# Edits to an antibody Fv against ribosomal protein uL29

Target, large ribosomal subunit protein uL29: MAILYTEEIRDMTPAERAAELEELETELLNARAVQAAGGAPENPGRVGELRTTIARIKTIQNEEGDDVSGDDVEAADTQE

Starting Fv, with heavy and light chains each numbered sequentially: VH: QITLKESGPTLVKPTQTLTLTCTVSGFKLKYRDIHWIRQPPGKALEWLGVIWKGGDTDYNAAFMSRLTITKDNSKNQVVLTMNNMDPVDTATYYCARASLVKMYLDYWGQGTLVTVSS VL: DIQMTQSPSSLSASVGDRVTITCKASQDISDDLAWYQQKPGKAPKLLIYDAIFRATGVPDRFSGSGYGTDFTFTISSLQPEDIATYFCQQYYELPFTFGQGTKLEIK

Folding the sequences together gives this model.
């Protein structure tokens, strides 16, 4: 169902959360790139799951005090 | 850095049981699915089975009667057991990690050649 | 089970040539197709995933295209280090299945 649940994300180290976030953000960018190039549209449910999971990780990084200073320029994206 | 490494015996006699261990590092086994694939010499890759992050398994129907995959998350180890080996099972055996979202195999172990002969 | 039929089974080309390998699925697999490079004695290395995206660190000369049943893998300008066998793989459903491979040699 969900790609990652809240309790799974909390069980990760800061480095693990950053790595999973990078993978998910790449998948989301790829889905947008396919649609922009006129390719087959990505499953809307999957895009929604990606966005939700990315938001969960970012929320937990903040709650846990993870050091994300180098990547924090999109902190205000509030992607939902 | 993400790595997977297969270990175990390289020579097995017909009818014996093969046990291979895949040791992973650079990620927690608890959060990723691990697949086993083999490649007979000069032939195509054959998918054997998967152990899902939650511990459930799925096997290729051609092998399911003699195949077991288990894991120990605390040791970052996945174990393949294949009963009743036959010379046709001679192959290089690989473990591989699935991507988080789409299930392509993003990292593979180096493989271990298992020879089954009398 | 979904069958993956790859062609050609072997080919020989010169450095600088454009190389094209095709893969056909026996049913619609959407974009759930990967391409791997395997050098002798080594594990497969992921080159292309979701039919069109290059994996991290893969040179720009490698590309993929296709959707549904017909897929193409292209090396735009063949290099000597590209000698290998290339495989497609579907991950639309279990069991995962692979093409038989294309052995690429330099003339």
């Amino acid at each position: 169902m969900a790609i990652l649940y809240t309790e799974e994300i909390r069980d990760m180290t800061p480095a693990e959360r950053a790595a999973e976030l990078e993978e998910l953000e790449t998948e989301l960018l790829n889905a947008r790139a396919v649609q922009a190039a006129g390719g087959a549209p990505e499953n809307p449910g999957r895009v929604g799951e990606l966005r939700t999971t990315i938001a969960r990780i970012k929320t937990i990084q903040n709650e846990e005090g993870d050091d994300v200073s180098g990547d924090d320029v999109e902190a205000a994206d509030t992607q939902e | 850095q993400i790595t997977l490494k297969e270990s175990g015996p390289t020579l097995v006699k017909p009818t014996q049981t093969l046990t291979l261990t895949c040791t992973v590092s650079g990620f927690k086994l608890k959060y990723r699915d691990i697949h086993w694939i083999r490649q007979p010499p000069g032939k195509a890759l054959e998918w054997l089975g998967v152990i899902w992050k939650g511990g459930d398994t799925d096997y290729n129907a051609a092998f399911m009667s003699r195949l077991t995959i288990t894991k120990d998350n605390s040791k970052n180890q996945v174990v393949l057991t294949m009963n009743n080996m036959d010379p046709v099972d001679t192959a290089t055996y690989y473990c591989a990690r699935a991507s988080l979202v789409k299930m392509y195999l993003d990292y593979w172990g180096q493989g271990t050649l298992v020879t089954v002969s009398s | 089970d979904i069958q993956m039929t790859q062609s050609p089974s072997s080919l020989s080309a010169s450095v600088g040539d454009r190389v094209t390998i095709t893969c056909k699925a026996s049913q619609d697999i959407s974009d759930d197709l990967a391409w791997y490079q395997q050098k002798p004695g080594k594990a497969p290395k992921l080159l292309i995933y979701d039919a069109i995206f290059r994996a991290t660190g893969v040179p720009d000369r490698f590309s993929g295209s296709g959707y549904g049943t017909d897929f193409t893998f292209t090396i735009s300008s063949l290099q000597p280090e590209d000698i290998a066998t290339y495989f497609c793989q579907q991950y639309y459903e279990l069991p995962f299945t692979f093409g038989q491979g294309t052995k690429l040699e330099i003339k």

All structures and outcomes described here come from computation, and no affinity has been measured.

(1) Heavy Tyr104→Arg is expected to enhance affinity over the starting design, which has no reliably predicted binding mode. The new arginine, in CDR-H3, forms a salt bridge with target Glu27. Pairing a positive side chain with this carboxylate plausibly helps settle the loop, and the mutant becomes the reference.

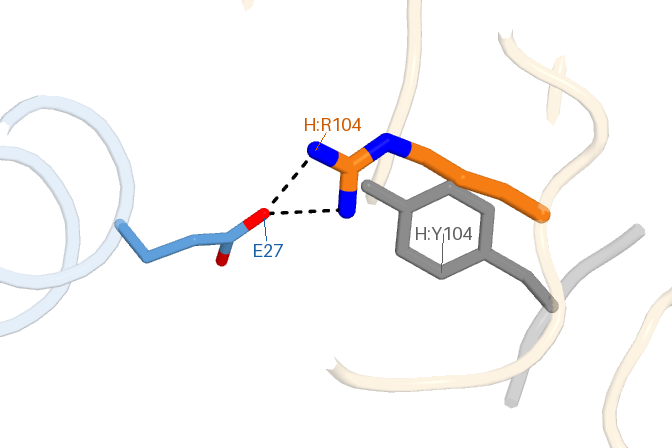
Heavy Tyr104→Arg beside target Glu27, with the old side chain gray, the new one orange and the target residue blue. Each close-up shows one of several predicted models, with close polar atoms joined by dashes; the discussion ignores those that don't recur across predictions.

(2) Heavy Arg32→Lys + light Phe53→Met comes out behind in the prediction. In the reference, heavy Arg32 in CDR-H1 forms salt bridges with target Glu20 and Glu23, while light Phe53 in CDR-L2 rests against target Asn30 and Val34. The mutant cannot be placed with confidence, and either edit could be responsible. Neither is kept.

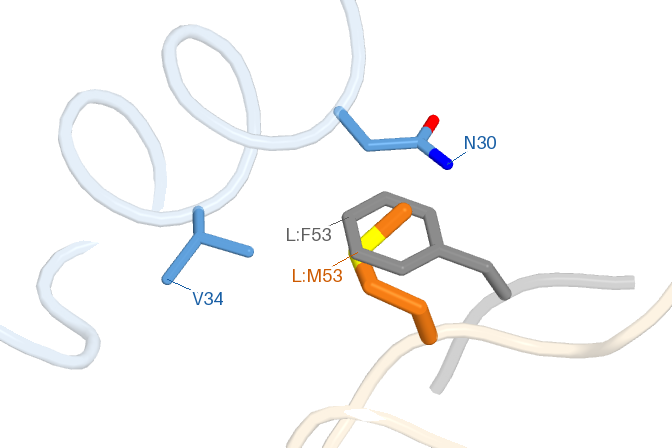
Light Phe53→Met with target Asn30 and Val34.

(3) Heavy Leu100→Arg + heavy Val101→Ile is expected to enhance affinity greatly. Like the leucine, heavy Arg100 lies against target Ile3, Leu4 and Leu24 and hydrogen-bonds through its backbone to Glu23, but it trades packing against Glu23 for a salt bridge to Glu20. Heavy Ile101 keeps valine's contacts with target Glu27 and Arg46 and also reaches Ile3, Leu24 and Leu50. Charge pairing and fuller hydrophobic packing may both contribute, and both CDR-H3 edits enter the reference.

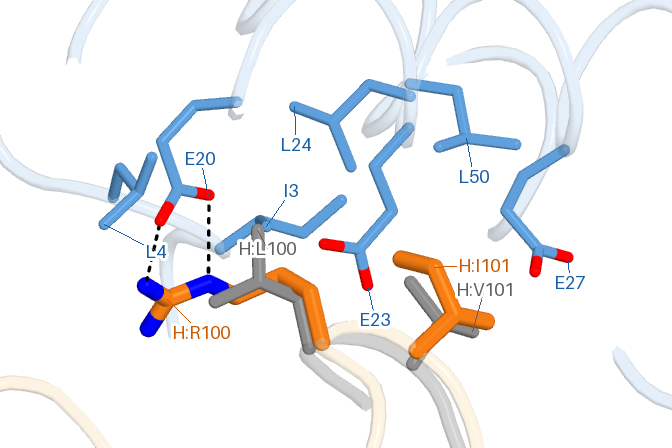
Heavy Leu100→Arg + heavy Val101→Ile with target Ile3, Leu4, Glu20, Glu23, Leu24, Glu27 and Leu50.

(4) Heavy Tyr31→Asn + light Asp50→Tyr falls far behind in the prediction and is dropped. The edits remove a CDR-H1 tyrosine that contacts target Glu8 and hydrogen-bonds to Asp11, and a CDR-L2 carboxylate near target Glu27. Lost packing or added bulk might outweigh any relief of repulsion, but the mutant's placement is too uncertain to tell.

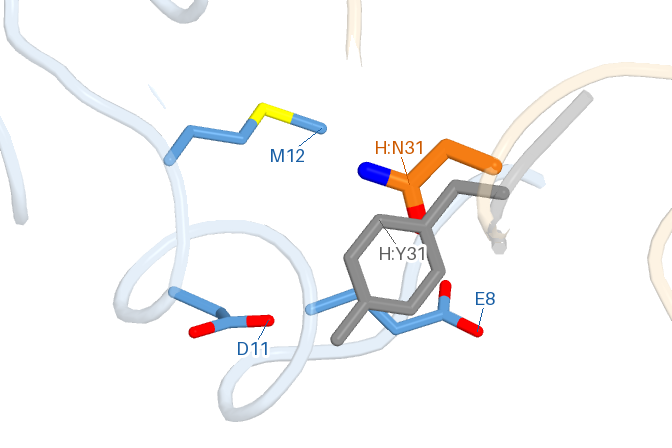
Heavy Tyr31→Asn laid onto the reference pose, with target Glu8, Asp11 and Met12.

(5) Heavy Lys28→Arg is expected to reduce affinity. Both side chains at this CDR-H1 position touch target Asp11, hydrogen-bond to its backbone and pair with Glu16. Arginine adds a salt bridge to Asp11 and packing against Glu16, while heavy Lys53 gains a bridge to target Glu8. These apparent gains do not explain the result, and the reference stands.

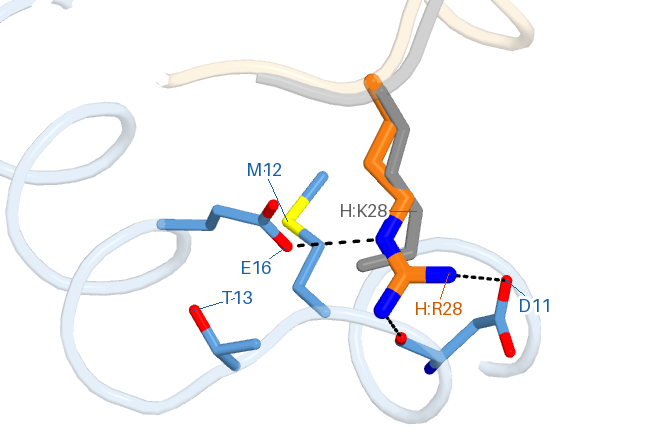
Heavy Lys28→Arg with target Asp11, Met12, Thr13 and Glu16.

(6) Light Phe53→Met, on its own, comes out far behind in the prediction. Methionine still touches target Asn30 but loses Val34, suggesting that a flat ring covers this helical surface better than a flexible chain. Light Asp31 and Asp32 no longer lie near the like charge of target Glu42, yet that does not compensate. Phenylalanine stays.

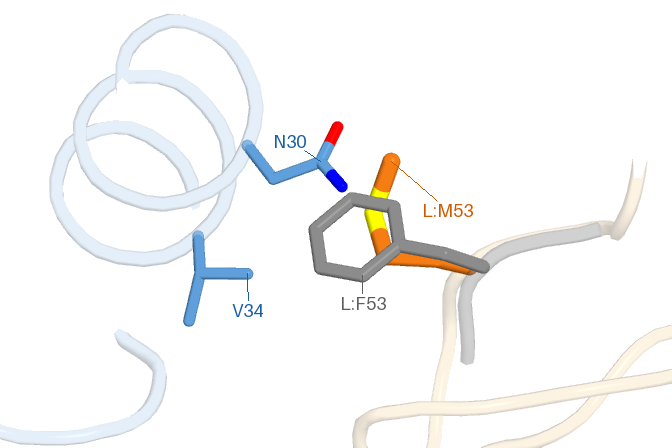
Light Phe53→Met beside target Asn30 and Val34.

(7) Heavy Phe27→Glu is expected to reduce affinity sharply and is not kept. The CDR-H1 phenylalanine only grazes target Glu16, whereas glutamate puts a negative charge near target Glu20. Repulsion, or loss of the ring's support for the loop, may outweigh the contacts gained by heavy Lys53 and Arg100.

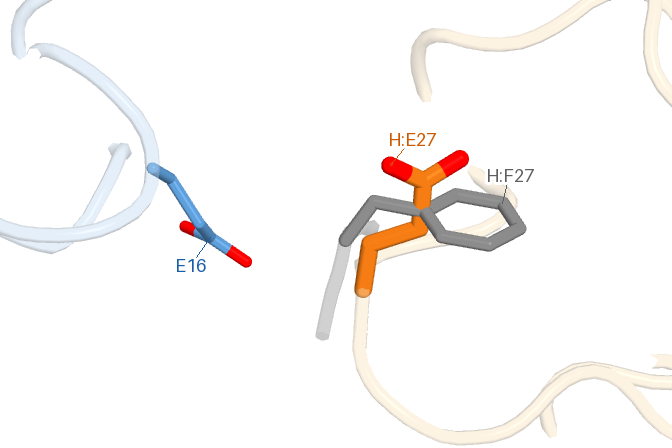
Heavy Phe27→Glu with target Glu16.

(8) With heavy Tyr31→Phe + heavy Arg104→Tyr, the mutant lands far behind in the prediction. Heavy Phe31 loses the hydrogen bond to target Asp11 but still lies against Glu8 and Asp11, and now Met12. Heavy Tyr104 offers target Glu27 a hydrogen bond in place of a salt bridge. Mutant 1 makes this reversion the likelier cause, though it is not isolated here. The reference is unchanged.

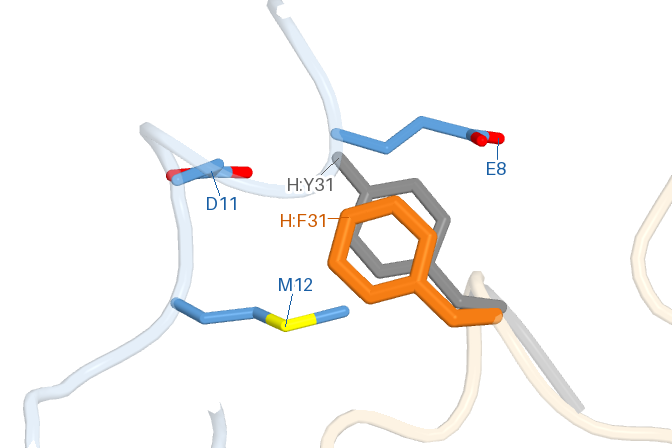
Heavy Tyr31→Phe with target Glu8, Asp11 and Met12.

(9) Heavy Lys30→Asn + heavy Ser99→Arg + heavy Ile101→Met + heavy Asp106→Leu is expected to reduce affinity greatly. In the reference, heavy Lys30 and Ser99 merely brush target Asp11 and Glu23, respectively, and heavy Asp106 sits near the like charge of Glu23. Heavy Ile101 nestles against target Ile3, Leu24 and Leu50, so replacing it may be costly. With no dependable model of the mutant complex, the cause stays open, and all the edits are discarded.

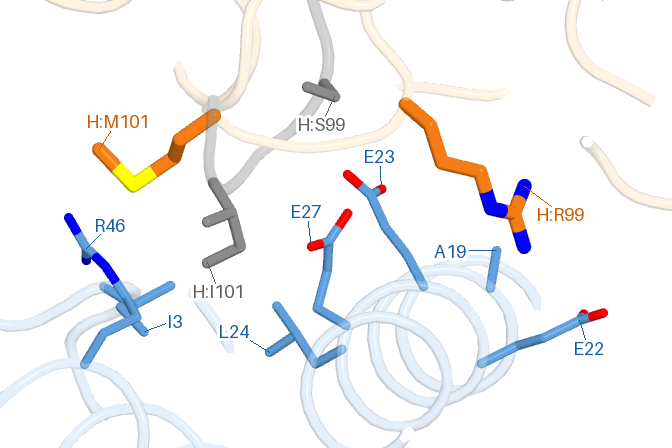
Heavy Ile101→Met + heavy Ser99→Arg laid onto the reference pose, with target Ile3, Ala19, Glu22, Glu23, Leu24, Glu27 and Arg46.

(10) Heavy Lys28→Arg + heavy Ser99→Thr comes out far behind in the prediction and is set aside. Heavy Arg28 again adds a salt bridge to target Asp11 alongside the one to Glu16. Heavy Thr99 in CDR-H3, like serine, only skims target Glu23. Nothing in these contacts accounts for so large a loss.

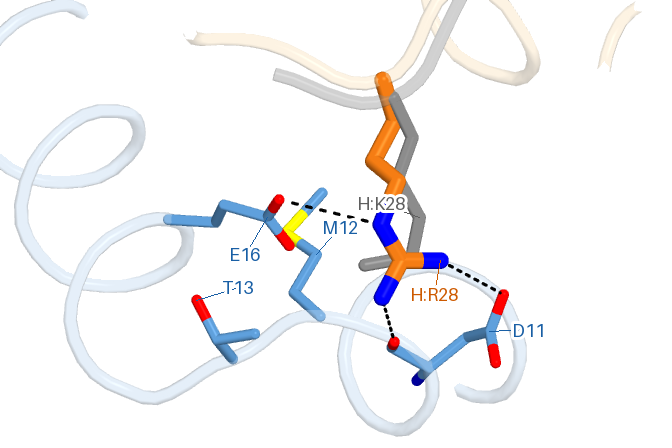
Heavy Lys28→Arg beside target Asp11, Met12, Thr13 and Glu16.

(11) Heavy Lys28→Arg + heavy Tyr31→Phe + heavy Lys53→Arg + heavy Ser99→Thr is expected to enhance affinity and becomes the reference. Where lysine hardly reached the target, heavy Arg53 in CDR-H2 hydrogen-bonds to the backbone of target Ala2 and Ile3, touches Met1 and forms a salt bridge with Glu8. Heavy Phe31 trades its hydrogen bond for contact with target Met12, and heavy Arg28 holds target Glu16 and the Asp11 backbone. Elsewhere, heavy Lys30 gains a bridge to target Asp11 and heavy Arg97 loses one to target Glu23. The other edits all appeared in losing mutants, so the hydrogen bonding of heavy Arg53 is a plausible explanation, but the gain belongs to the combination.

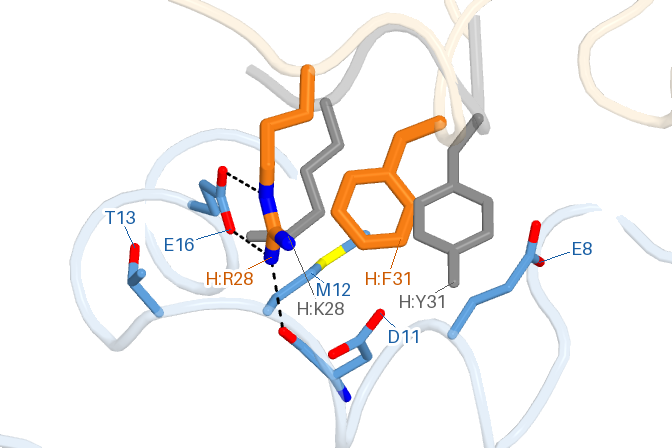
Heavy Lys28→Arg + heavy Tyr31→Phe with target Glu8, Asp11, Met12, Thr13 and Glu16.

(12) Heavy Ile101→Val leaves predicted affinity about the same. The shorter side chain keeps target Ile3 and Glu27, gives up Leu24 and Leu50, and picks up Arg46. Either branched hydrophobic residue appears adequate here, and the reference retains isoleucine.

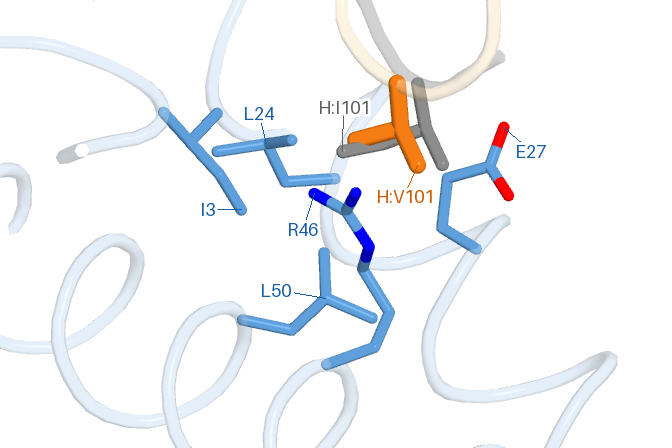
Heavy Ile101→Val with target Ile3, Leu24, Glu27, Arg46 and Leu50.

(13) Heavy Leu29→Ile + light Phe96→Leu comes out ahead in the prediction, and both edits are carried forward. Neither position, in CDR-H1 and CDR-L3 respectively, makes lasting contact with the target before or after. An indirect effect on loop shape is possible, but the contacts offer no explanation.

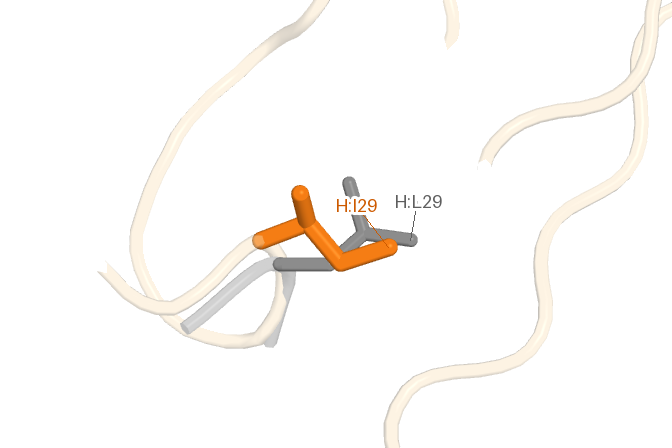
Heavy Leu29→Ile, with no target residue close enough to be drawn.

(14) Heavy Phe31→Arg + heavy Arg100→Leu is expected to reduce affinity. Heavy Arg31 gains a salt bridge and a backbone hydrogen bond with target Asp11 but lacks the ring's contacts with Glu8 and Glu16. Heavy Leu100 cannot pair with the charge of target Glu20, and heavy Arg53 loses its hydrogen bond to target Ala2. Net charge is unchanged, which suggests that the placement of the arginines matters. Neither edit is kept.

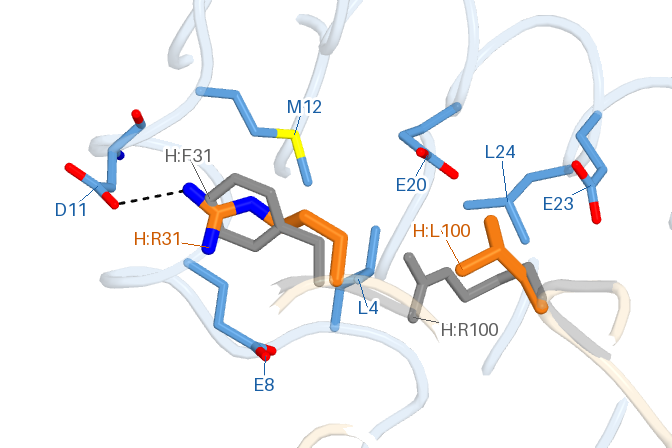
Heavy Arg100→Leu + heavy Phe31→Arg with target Leu4, Glu8, Asp11, Met12, Glu20, Glu23 and Leu24.

(15) Heavy Arg100→Leu + heavy Ile101→Val + heavy Arg104→Leu + heavy Leu105→Phe trails the reference in the prediction and is dropped. The arginine salt bridges to target Glu20 and Glu27 disappear, and neither heavy Leu104 nor heavy Phe105 steadily engages the target. Lost charge pairing probably costs this more hydrophobic CDR-H3, although a new bridge from heavy Lys102 to target Glu27 may soften the effect.

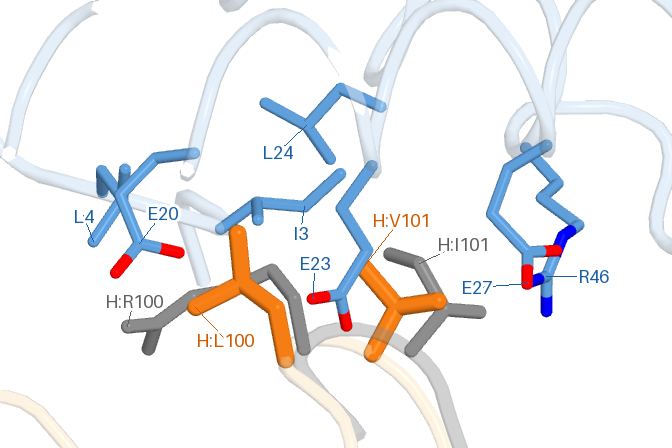
Heavy Arg100→Leu + heavy Ile101→Val with target Ile3, Leu4, Glu20, Glu23, Leu24, Glu27 and Arg46.

(16) Light Tyr49→Asp comes out roughly level in the prediction. This framework position loses its hydrogen bond to target Asn30, and light Asp50 now lies near the like charge of target Glu42. The hydrogen bond therefore seems dispensable, though tyrosine stays in the reference.

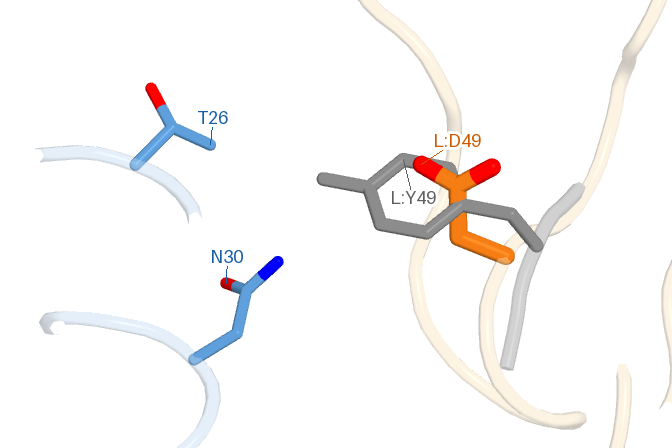
Light Tyr49→Asp with target Thr26 and Asn30.

(17) Heavy Ile101→Val, made on the current reference, is again expected to leave affinity essentially unchanged. Valine holds target Ile3 and Glu27 while losing Leu24 and Leu50, so isoleucine's extra reach appears to add little. The edit is not adopted.

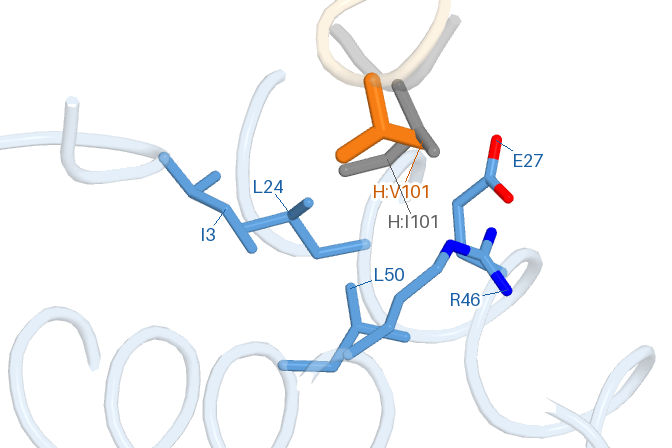
Heavy Ile101→Val beside target Ile3, Leu24, Glu27, Arg46 and Leu50.

The best design overall is mutant 13, which also carries the edits of mutants 1, 3 and 11. It has a confidently modelled interface and comes out far ahead of the start in the prediction.

Final Fv: VH: QITLKESGPTLVKPTQTLTLTCTVSGFRIKFRDIHWIRQPPGKALEWLGVIWRGGDTDYNAAFMSRLTITKDNSKNQVVLTMNNMDPVDTATYYCARATRIKMRLDYWGQGTLVTVSS VL: DIQMTQSPSSLSASVGDRVTITCKASQDISDDLAWYQQKPGKAPKLLIYDAIFRATGVPDRFSGSGYGTDFTFTISSLQPEDIATYFCQQYYELPLTFGQGTKLEIK

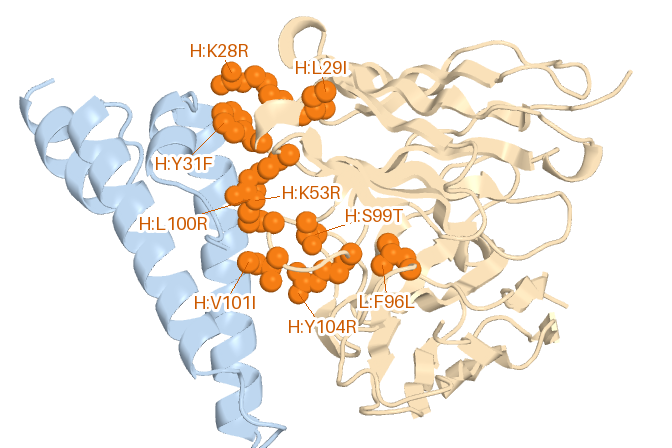
The whole final complex, with the target pale blue, the binder pale orange and side chains that differ from the start as orange spheres.

The predictions favor a binder that meets this target's acidic surface with well-placed positive side chains. Heavy Arg32, Arg100 and Arg104 pair with the helical row of target Glu20, Glu23 and Glu27. Heavy Arg53 engages target Glu8 and the N-terminal backbone, while heavy Lys30 and Arg28 meet target Asp11 and Glu16. Arginine at heavy 28 is supported only in combination, since alone it fares worse than lysine.

For packing, the predictions favor an aromatic ring at light 53, against target Asn30 and Val34, and probably another at heavy 31, over target Glu8, Asp11 and Met12. Heavy 101 accepts isoleucine or valine beside target Ile3 and Glu27. The changes they disfavor include glutamate at heavy 27, methionine at light 53 and combinations that replace heavy Arg100 or Arg104 with uncharged residues.